# Side-chain replacements in a minibinder against an actinomycete phosphotransferase

A loop tryptophan, just beyond the end of a β-strand, was the most distinctive residue of the binding site on the target, a phosphotransferase family protein from Actinomycetes. All structures were computed, and statements about binding express the predicted quality of the interface, untested by experiment.

Target sequence: MTTYGDPLQDALELDDLALDRWLAEFHARHPLRHPLHGDYYTGNTLARDGGIVAVLDWDEAFVGAPEVELAAAALEWGDDELGPSREFVQAYHEAGGTAGELDEEALAQLIRHKLRREYAYFHRAVRAGVRHDADDLEYHRDRVALFHELRP

Starting 72-residue binder: GFSPALILFAGDKLLRVAFDPDDDERPKINAIFFDPDSDDDPPRGVIVQTDSDDLEVLEEIAEELLAELRAQ

Predicted starting complex, target first:
Amino acid sequence: MTTYGDPLQDALELDDLALDRWLAEFHARHPLRHPLHGDYYTGNTLARDGGIVAVLDWDEAFVGAPEVELAAAALEWGDDELGPSREFVQAYHEAGGTAGELDEEALAQLIRHKLRREYAYFHRAVRAGVRHDADDLEYHRDRVALFHELRP
Amino acid sequence: GFSPALILFAGDKLLRVAFDPDDDERPKINAIFFDPDSDDDPPRGVIVQTDSDDLEVLEEIAEELLAELRAQ
Repeated sequence: MTTYGDPLQDALELDDLALDRWLAEFHARHPLRHPLHGDYYTGNTLARDGGIVAVLDWDEAFVGAPEVELAAAALEWGDDELGPSREFVQAYHEAGGTAGELDEEALAQLIRHKLRREYAYFHRAVRAGVRHDADDLEYHRDRVALFHELRP
Repeated sequence: GFSPALILFAGDKLLRVAFDPDDDERPKINAIFFDPDSDDDPPRGVIVQTDSDDLEVLEEIAEELLAELRAQ
């Protein structure tokens, strides 16, 4: 498990010990592990005629908990909205996916985990000198707001 | 009970890919392309491995591999 303790996190109040404890307990309750893509979102897919025909960029593949990748994908295909994210999860399970059931709390907390991880990556890039335009900054600001809004 | 298969949800179907991500010597995988005409569940697919990140190159290789898969 990659340590999240990047010092850049301290500037934006995304540290959350309760979330850390929740995740540890969640992983204990959900022991299934299998290969995951590691970076599965709409940008790593090619779609034609309404269906996905390819999945790209497998460099991050690893063995992990499918619930984490499910929640992350659900947010991306749900356009950052919880309702459509729930619909994605329901469709996933109806299709026979291997991840366990996610109640409202689990979906929200796993989404918060995703948002926190992606913000840490963004913040490290800013510290390394990567420039971002106003749309990128608004996108990340909105995701920080979502992280706080989903707090149980 | 670890399963080597990766499962992704892609629109209205699950995609199942078998590989071992813990193999440090595994070749780089640039893409996995799925046969759009497959009636299988999950659909059949091909693994693309190349030195290029150019999407057109990936698609070209995938078309050749899918043609070979269909000829089997």

Initially, a binder strand paired with the target's backbone at Val53, Val55 and Asp57, while the binder's first helix and following loop touched the target's tryptophan, Trp58. Each variant was compared with its parent, the best design up to that point. Residues below belong to the binder unless assigned to the target.

## 1. Phe2, Ile7 and Ile29

The first variant combined Phe2 to Val, Ile7 to Trp and Ile29 to Arg. Phe2 had touched target His34, Pro35 and Val63, Ile7 had grazed target Thr98, and Ile29 had held target Trp58 through packing and a backbone hydrogen bond. The combination was predicted to diminish binding. In a shifted pose, Val2 hydrogen-bonded to target Ile52 and Trp7 met target Tyr40 and Val55, but Arg29 released the target tryptophan, a plausible cost.

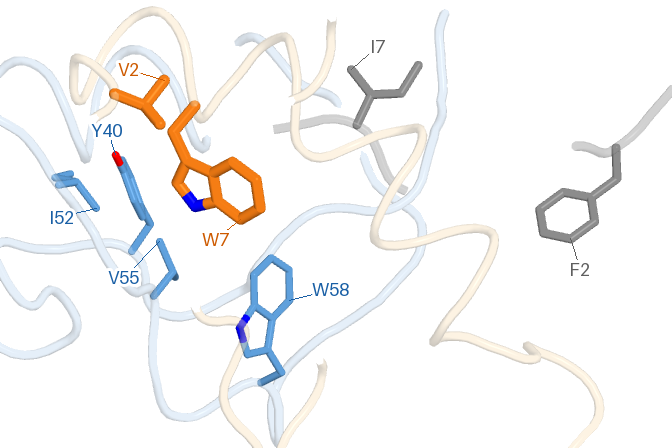
Ile7 to Trp and Phe2 to Val near target Tyr40, Ile52, Val55 and Trp58, with old side chains gray, new ones orange and target residues blue. The close-ups each come from a single predicted structure, whose polar contacts are dashed; the text goes by what most predictions agree on, which may be fewer bonds.

## 2. Asn30, Ala31 and Phe34

Asn30 to Pro, Ala31 to Asp and Phe34 to Met altered strand residues that had engaged target Val53, Ala54, Leu56 and Asp57. They were predicted to diminish binding greatly, and no reliable pose emerged. Proline, lacking an amide hydrogen, may have disrupted strand pairing, although its effect was not isolated.

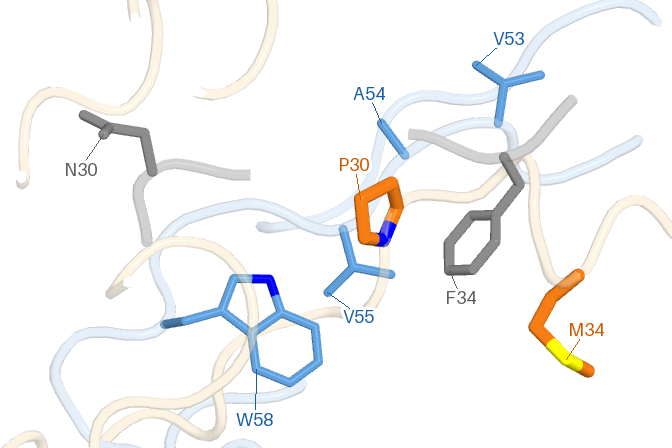
Phe34 to Met and Asn30 to Pro, overlaid on the parent's pose, with target Val53, Ala54, Val55 and Trp58.

## 3. Ile29

Ile29 to Leu merely moved a methyl group beside target Trp58. This was predicted to diminish binding sharply. The binder could not be placed with confidence; perhaps isoleucine's β-branching had shaped the loop.

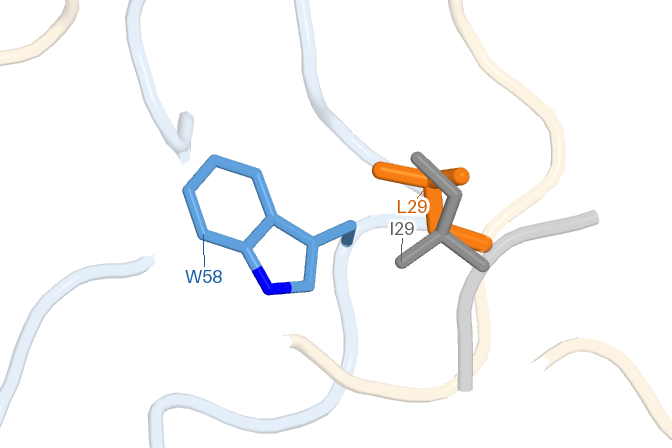
Ile29 to Leu beside target Trp58.

## 4. Ala31

Ala31 to Pro replaced a strand residue resting on target Leu56. Predicted binding was greatly diminished and the pose uncertain, probably because proline distorts a paired strand.

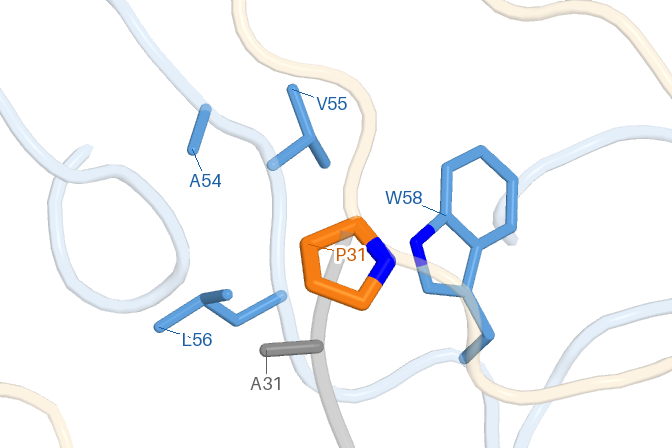
Ala31 to Pro with target Ala54, Val55, Leu56 and Trp58.

## 5. Ser3, Leu8 and Leu55

Ser3 to Lys accompanied Leu8 to Phe and Leu55 to Phe. Ser3 had brushed target His34 and Pro35, Leu8 had met target Tyr40 and Val55, and Leu55 had touched target Leu46. The variant was predicted to diminish binding. None of the new residues kept a stable contact, suggesting that the added bulk fitted poorly.

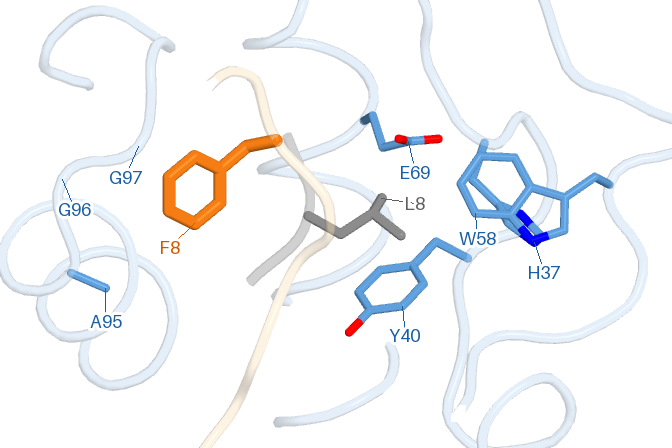
Leu8 to Phe with target residues including His37, Tyr40, Trp58 and Glu69.

## 6. Asp22

Asp22 to Val removed a loop charge that had skimmed target Val63. Predicted binding was essentially unchanged. Valine found no lasting partner, consistent with a peripheral position, and the starting design remained the parent.

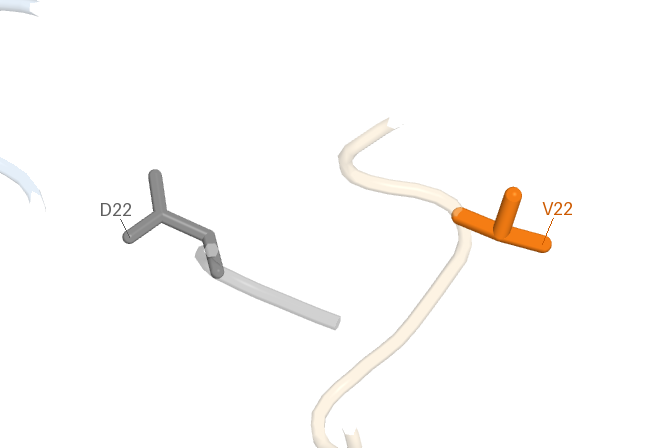
Asp22 to Val, with no target residue close enough to draw.

## 7. Pro43

Pro43 to Ile changed a loop residue with no persistent target contact. The replacement was predicted to boost binding and was carried forward. Ile43 also stayed off the target, but Phe34 gained packing against target Ile52, and Pro36 against target Val53. Any benefit was presumably indirect.

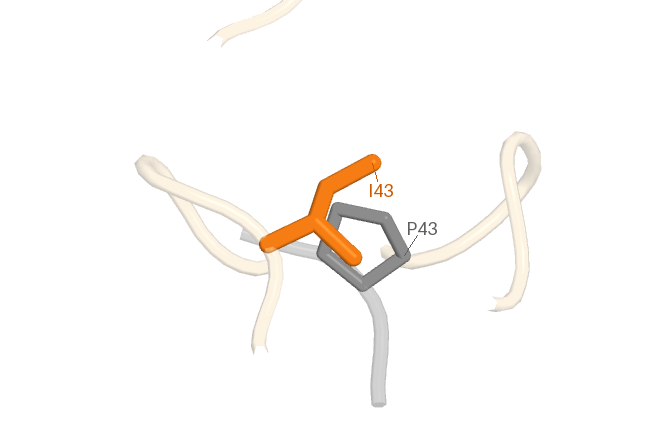
Pro43 to Ile, with no target residue nearby.

## 8. Val17, Ala18 and Asp40

Val17 to Glu and Ala18 to Asn in the first helix joined Asp40 to Pro in a loop; none of these positions steadily touched the target in the parent. Together they were predicted to boost binding, and all were retained. The new residues likewise made no stable contacts, but the pose shifted, hydrogen-bonding the backbone of Phe2 to target Ile52 and that of Pro4 to target Tyr40. The contacts did not reveal what caused the shift.

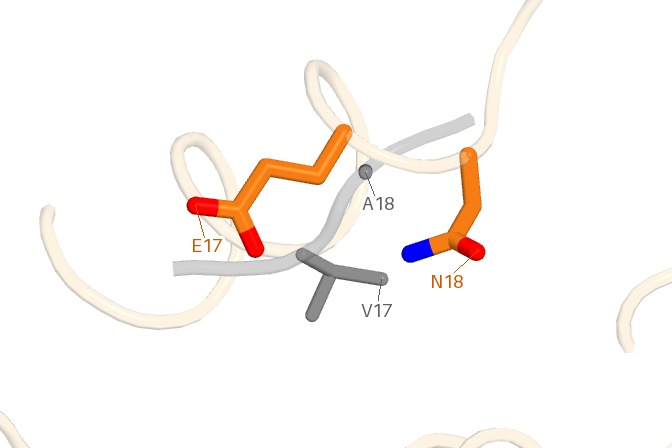
Val17 to Glu and Ala18 to Asn, with no target residue in range.

## 9. Leu55

Leu55 to Thr shortened a second-helix side chain lying against target Leu46. Binding was predicted to stay level. Threonine preserved the contact, suggesting some tolerance here, but was not adopted.

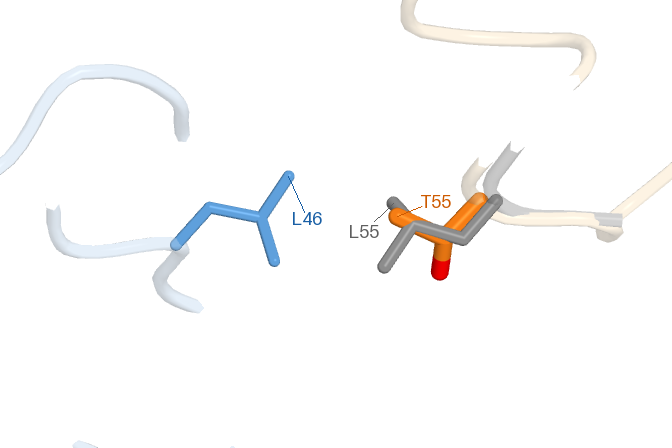
Leu55 to Thr beside target Leu46.

## 10. Asp12, Ala31 and Ile32

This variant carried Asp12 to Gly, Ala31 to Val and Ile32 to Thr. Asp12 had touched target His34 and Leu36, while the two strand residues had engaged target Val55, Leu56 and Trp58. It was predicted to diminish binding severely. Both strand positions kept their contacts and Thr32 added a hydrogen bond to target Trp58, but Ile29 lost hold of that residue. This loss, or glycine loosening the helix, may have been responsible.

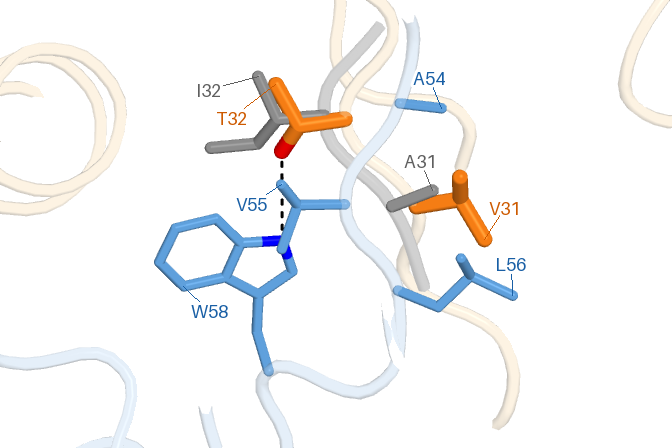
Ile32 to Thr and Ala31 to Val with target Ala54, Val55, Leu56 and Trp58.

## 11. Ile7

Ile7 to Trp, now alone, enlarged a helix residue nestled against target Tyr40 and Ile52. Predicted binding diminished steeply. Trp7 lay along target residues 52 to 55 and hydrogen-bonded to their backbone, while Phe34 lost target Ala54 and Val55. The indole apparently competed with the binder's own strand.

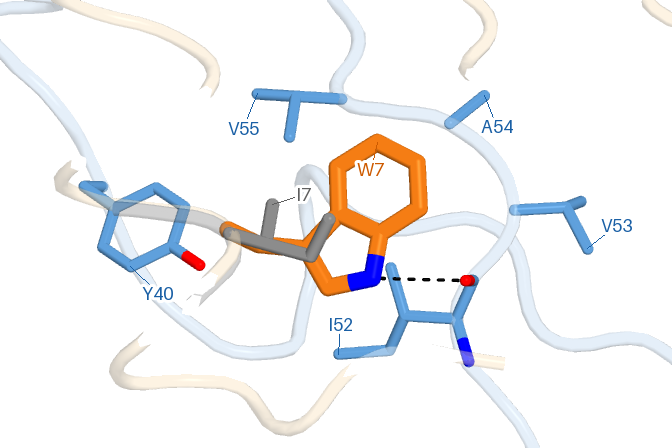
Ile7 to Trp with target Tyr40, Ile52, Val53, Ala54 and Val55.

## 12. Phe2, Arg26 and Ile29

Phe2 to His, Arg26 to Asn and Ile29 to Met all fell in loops. Phe2 and Ile29 had formed backbone hydrogen bonds with target Ile52 and Trp58, respectively; Arg26 had no regular partner. The set was predicted to diminish binding. His2 kept its bond, whereas Met29 retained only packing, again hinting that isoleucine positioned this loop.

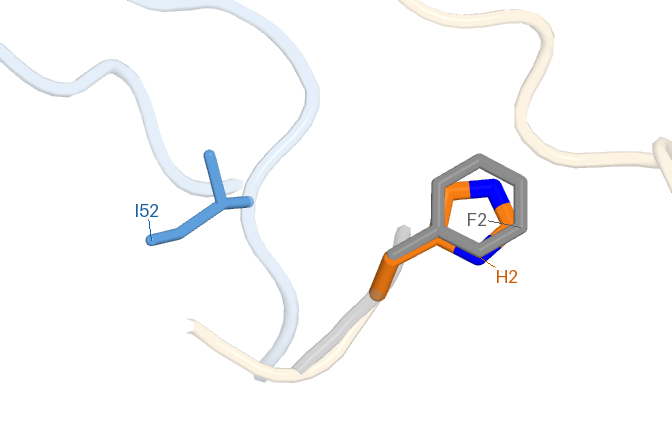
Phe2 to His beside target Ile52.

## 13. Gly11, Ala31 and Ile32

Gly11 to Leu, Ala31 to Phe and Ile32 to Met changed residues facing target Val55, Leu56 and Trp58. They were predicted to diminish binding. Leu11 reached target Tyr40, Val55 and Trp58, Phe31 added target Leu46 and Ala54, and Met32 preserved the old contacts. However, Pro4, Leu6 and Phe9 lost target Phe88, Ala95 and Tyr92, respectively, as though the bulk had displaced the helix.

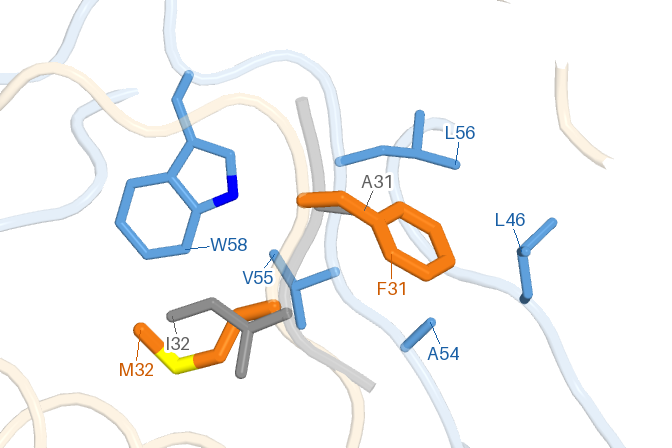
Ala31 to Phe and Ile32 to Met with target Leu46, Ala54, Val55, Leu56 and Trp58.

## 14. Gly11, Asp12 and Glu59

Gly11 to Phe came with Asp12 to Leu and Glu59 to Leu. Gly11 had grazed target Trp58, Asp12 had sat near the like-charged target Glu69, and Glu59 had formed a salt bridge with target Arg48. Predicted binding hardly moved, and the parent stood. Phe11 met target Leu36 and Trp58, and Leu12 target His34 and Pro35, possibly offsetting the lost salt bridge.

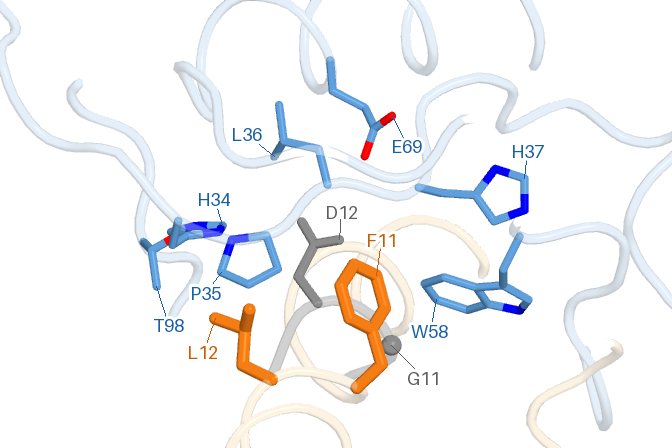
Asp12 to Leu and Gly11 to Phe with target residues including His34, Pro35, Leu36 and Trp58.

## 15. Pro21

Pro21 to Val, at a loop contact with target Val63, left predicted binding much the same and was not kept. Valine instead touched target Pro35, Ala61 and Phe62, seemingly an even trade.

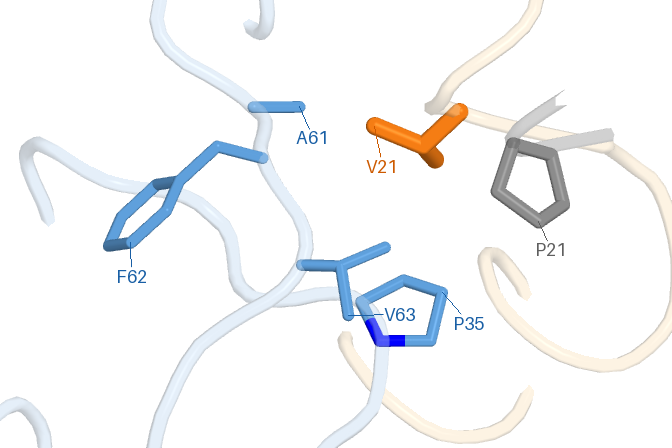
Pro21 to Val with target Pro35, Ala61, Phe62 and Val63.

## 16. Gly11

Gly11 to Tyr added a side chain where the helix had scarcely reached target Trp58. It was predicted to boost binding, giving a new parent. Tyr11 settled among target His37, Tyr40, Val55, Trp58 and Glu69, hydrogen-bonding to the last. The ring probably filled a vacant pocket, with a hydroxyl suited to its acidic edge.

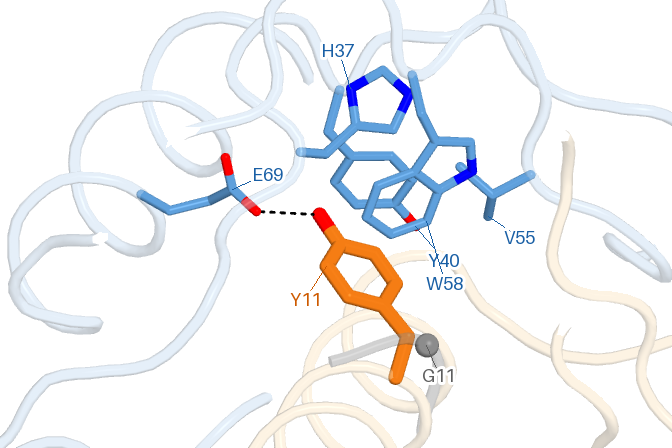
Gly11 to Tyr with target His37, Tyr40, Val55, Trp58 and Glu69.

## 17. Pro4, Leu6 and Tyr11

Pro4 to Ile, Leu6 to Val and Tyr11 to Val altered the first helix. Pro4 had engaged target Tyr40, Ile52 and Trp77, Leu6 target Ala95, and Tyr11 its pocket. Binding was predicted to diminish greatly. Ile4 still packed but lost the hydrogen bond to target Tyr40, Val6 made only glancing contact, and Val11 retained only target Trp58. Emptying the pocket likely contributed, though the effects were inseparable.

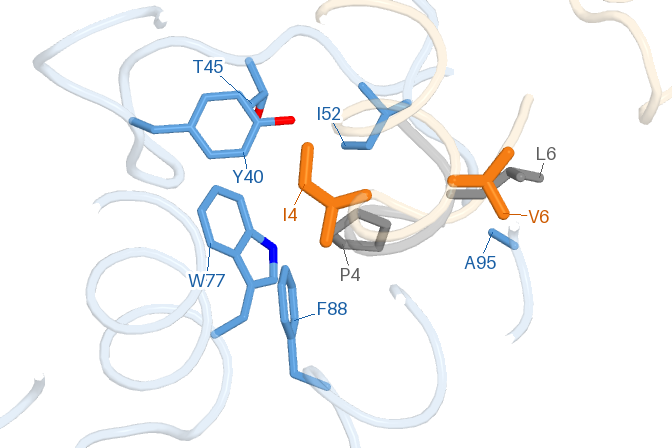
Pro4 to Ile and Leu6 to Val with target residues including Tyr40, Ile52, Trp77 and Ala95.

## 18. Arg16

Arg16 to Tyr replaced a helix residue touching target His34 and hydrogen-bonded to target Thr98. No appreciable change in binding was predicted, so arginine stayed. Tyrosine rested against both residues and target Leu32, perhaps compensating for the lost bond.

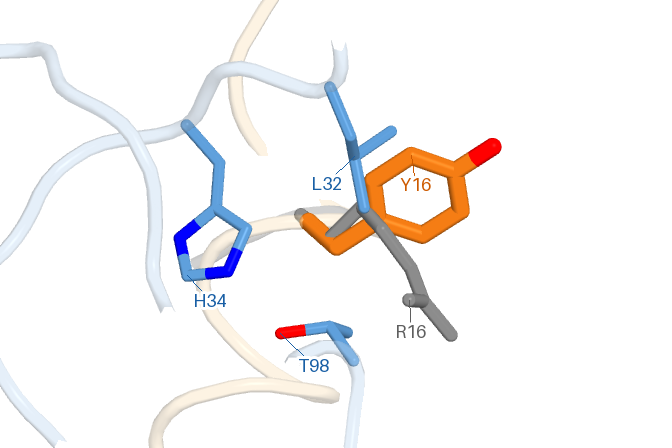
Arg16 to Tyr with target Leu32, His34 and Thr98.

## 19. Leu8

Leu8 to Phe enlarged a side chain surrounded by target Tyr40, Leu70, Phe88 and Tyr92. The replacement was predicted to leave binding about the same and was not retained. Phenylalanine kept those neighbors and added target Glu69. Unlike in variant 5, the ring appeared to fit, perhaps because the pose and accompanying residues differed.

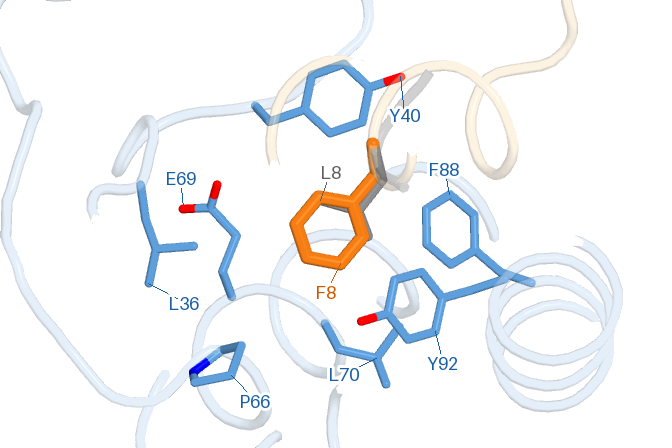
Leu8 to Phe with target residues including Tyr40, Glu69, Leu70, Phe88 and Tyr92.

## What the predictions favored

The best design was variant 16, carrying Gly11 to Tyr, Val17 to Glu, Ala18 to Asn, Asp40 to Pro and Pro43 to Ile. Together these were predicted to boost binding greatly over the start, with a confidently modelled interface.

Final sequence: GFSPALILFAYDKLLRENFDPDDDERPKINAIFFDPDSDPDPIRGVIVQTDSDDLEVLEEIAEELLAELRAQ

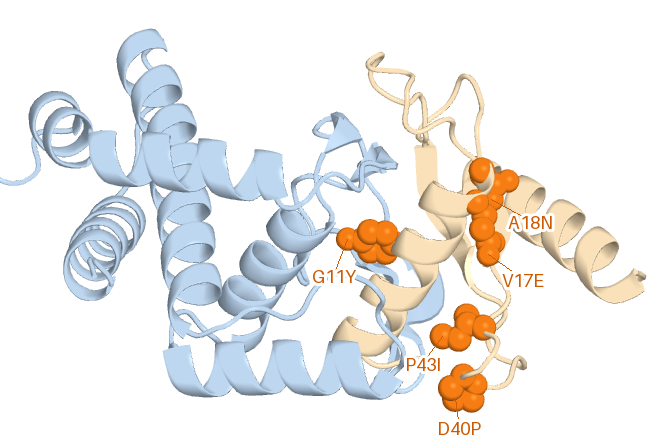
The final complex, with the target pale blue, the binder pale orange and side chains differing from the start as orange spheres.

The predictions favored a helix and a strand meeting around target Trp58. In the helix, they favored tyrosine at position 11, reaching target Glu69; leucine or phenylalanine at 8, among the target's aromatic rings; and isoleucine over tryptophan at 7. Pro4 and Phe9 supplied further nonpolar contacts, with target Trp77 and Tyr92, respectively.

In the strand, the preferred arrangement paired hydrophobic Ile32 and Phe34 with the backbone of target Val55 and Val53, with small Ala31 nearby and Ile29 against target Trp58. The predictions argued against proline in this strand, against even a conservative replacement of Ile29, and against bulk that gained contacts by displacing existing ones.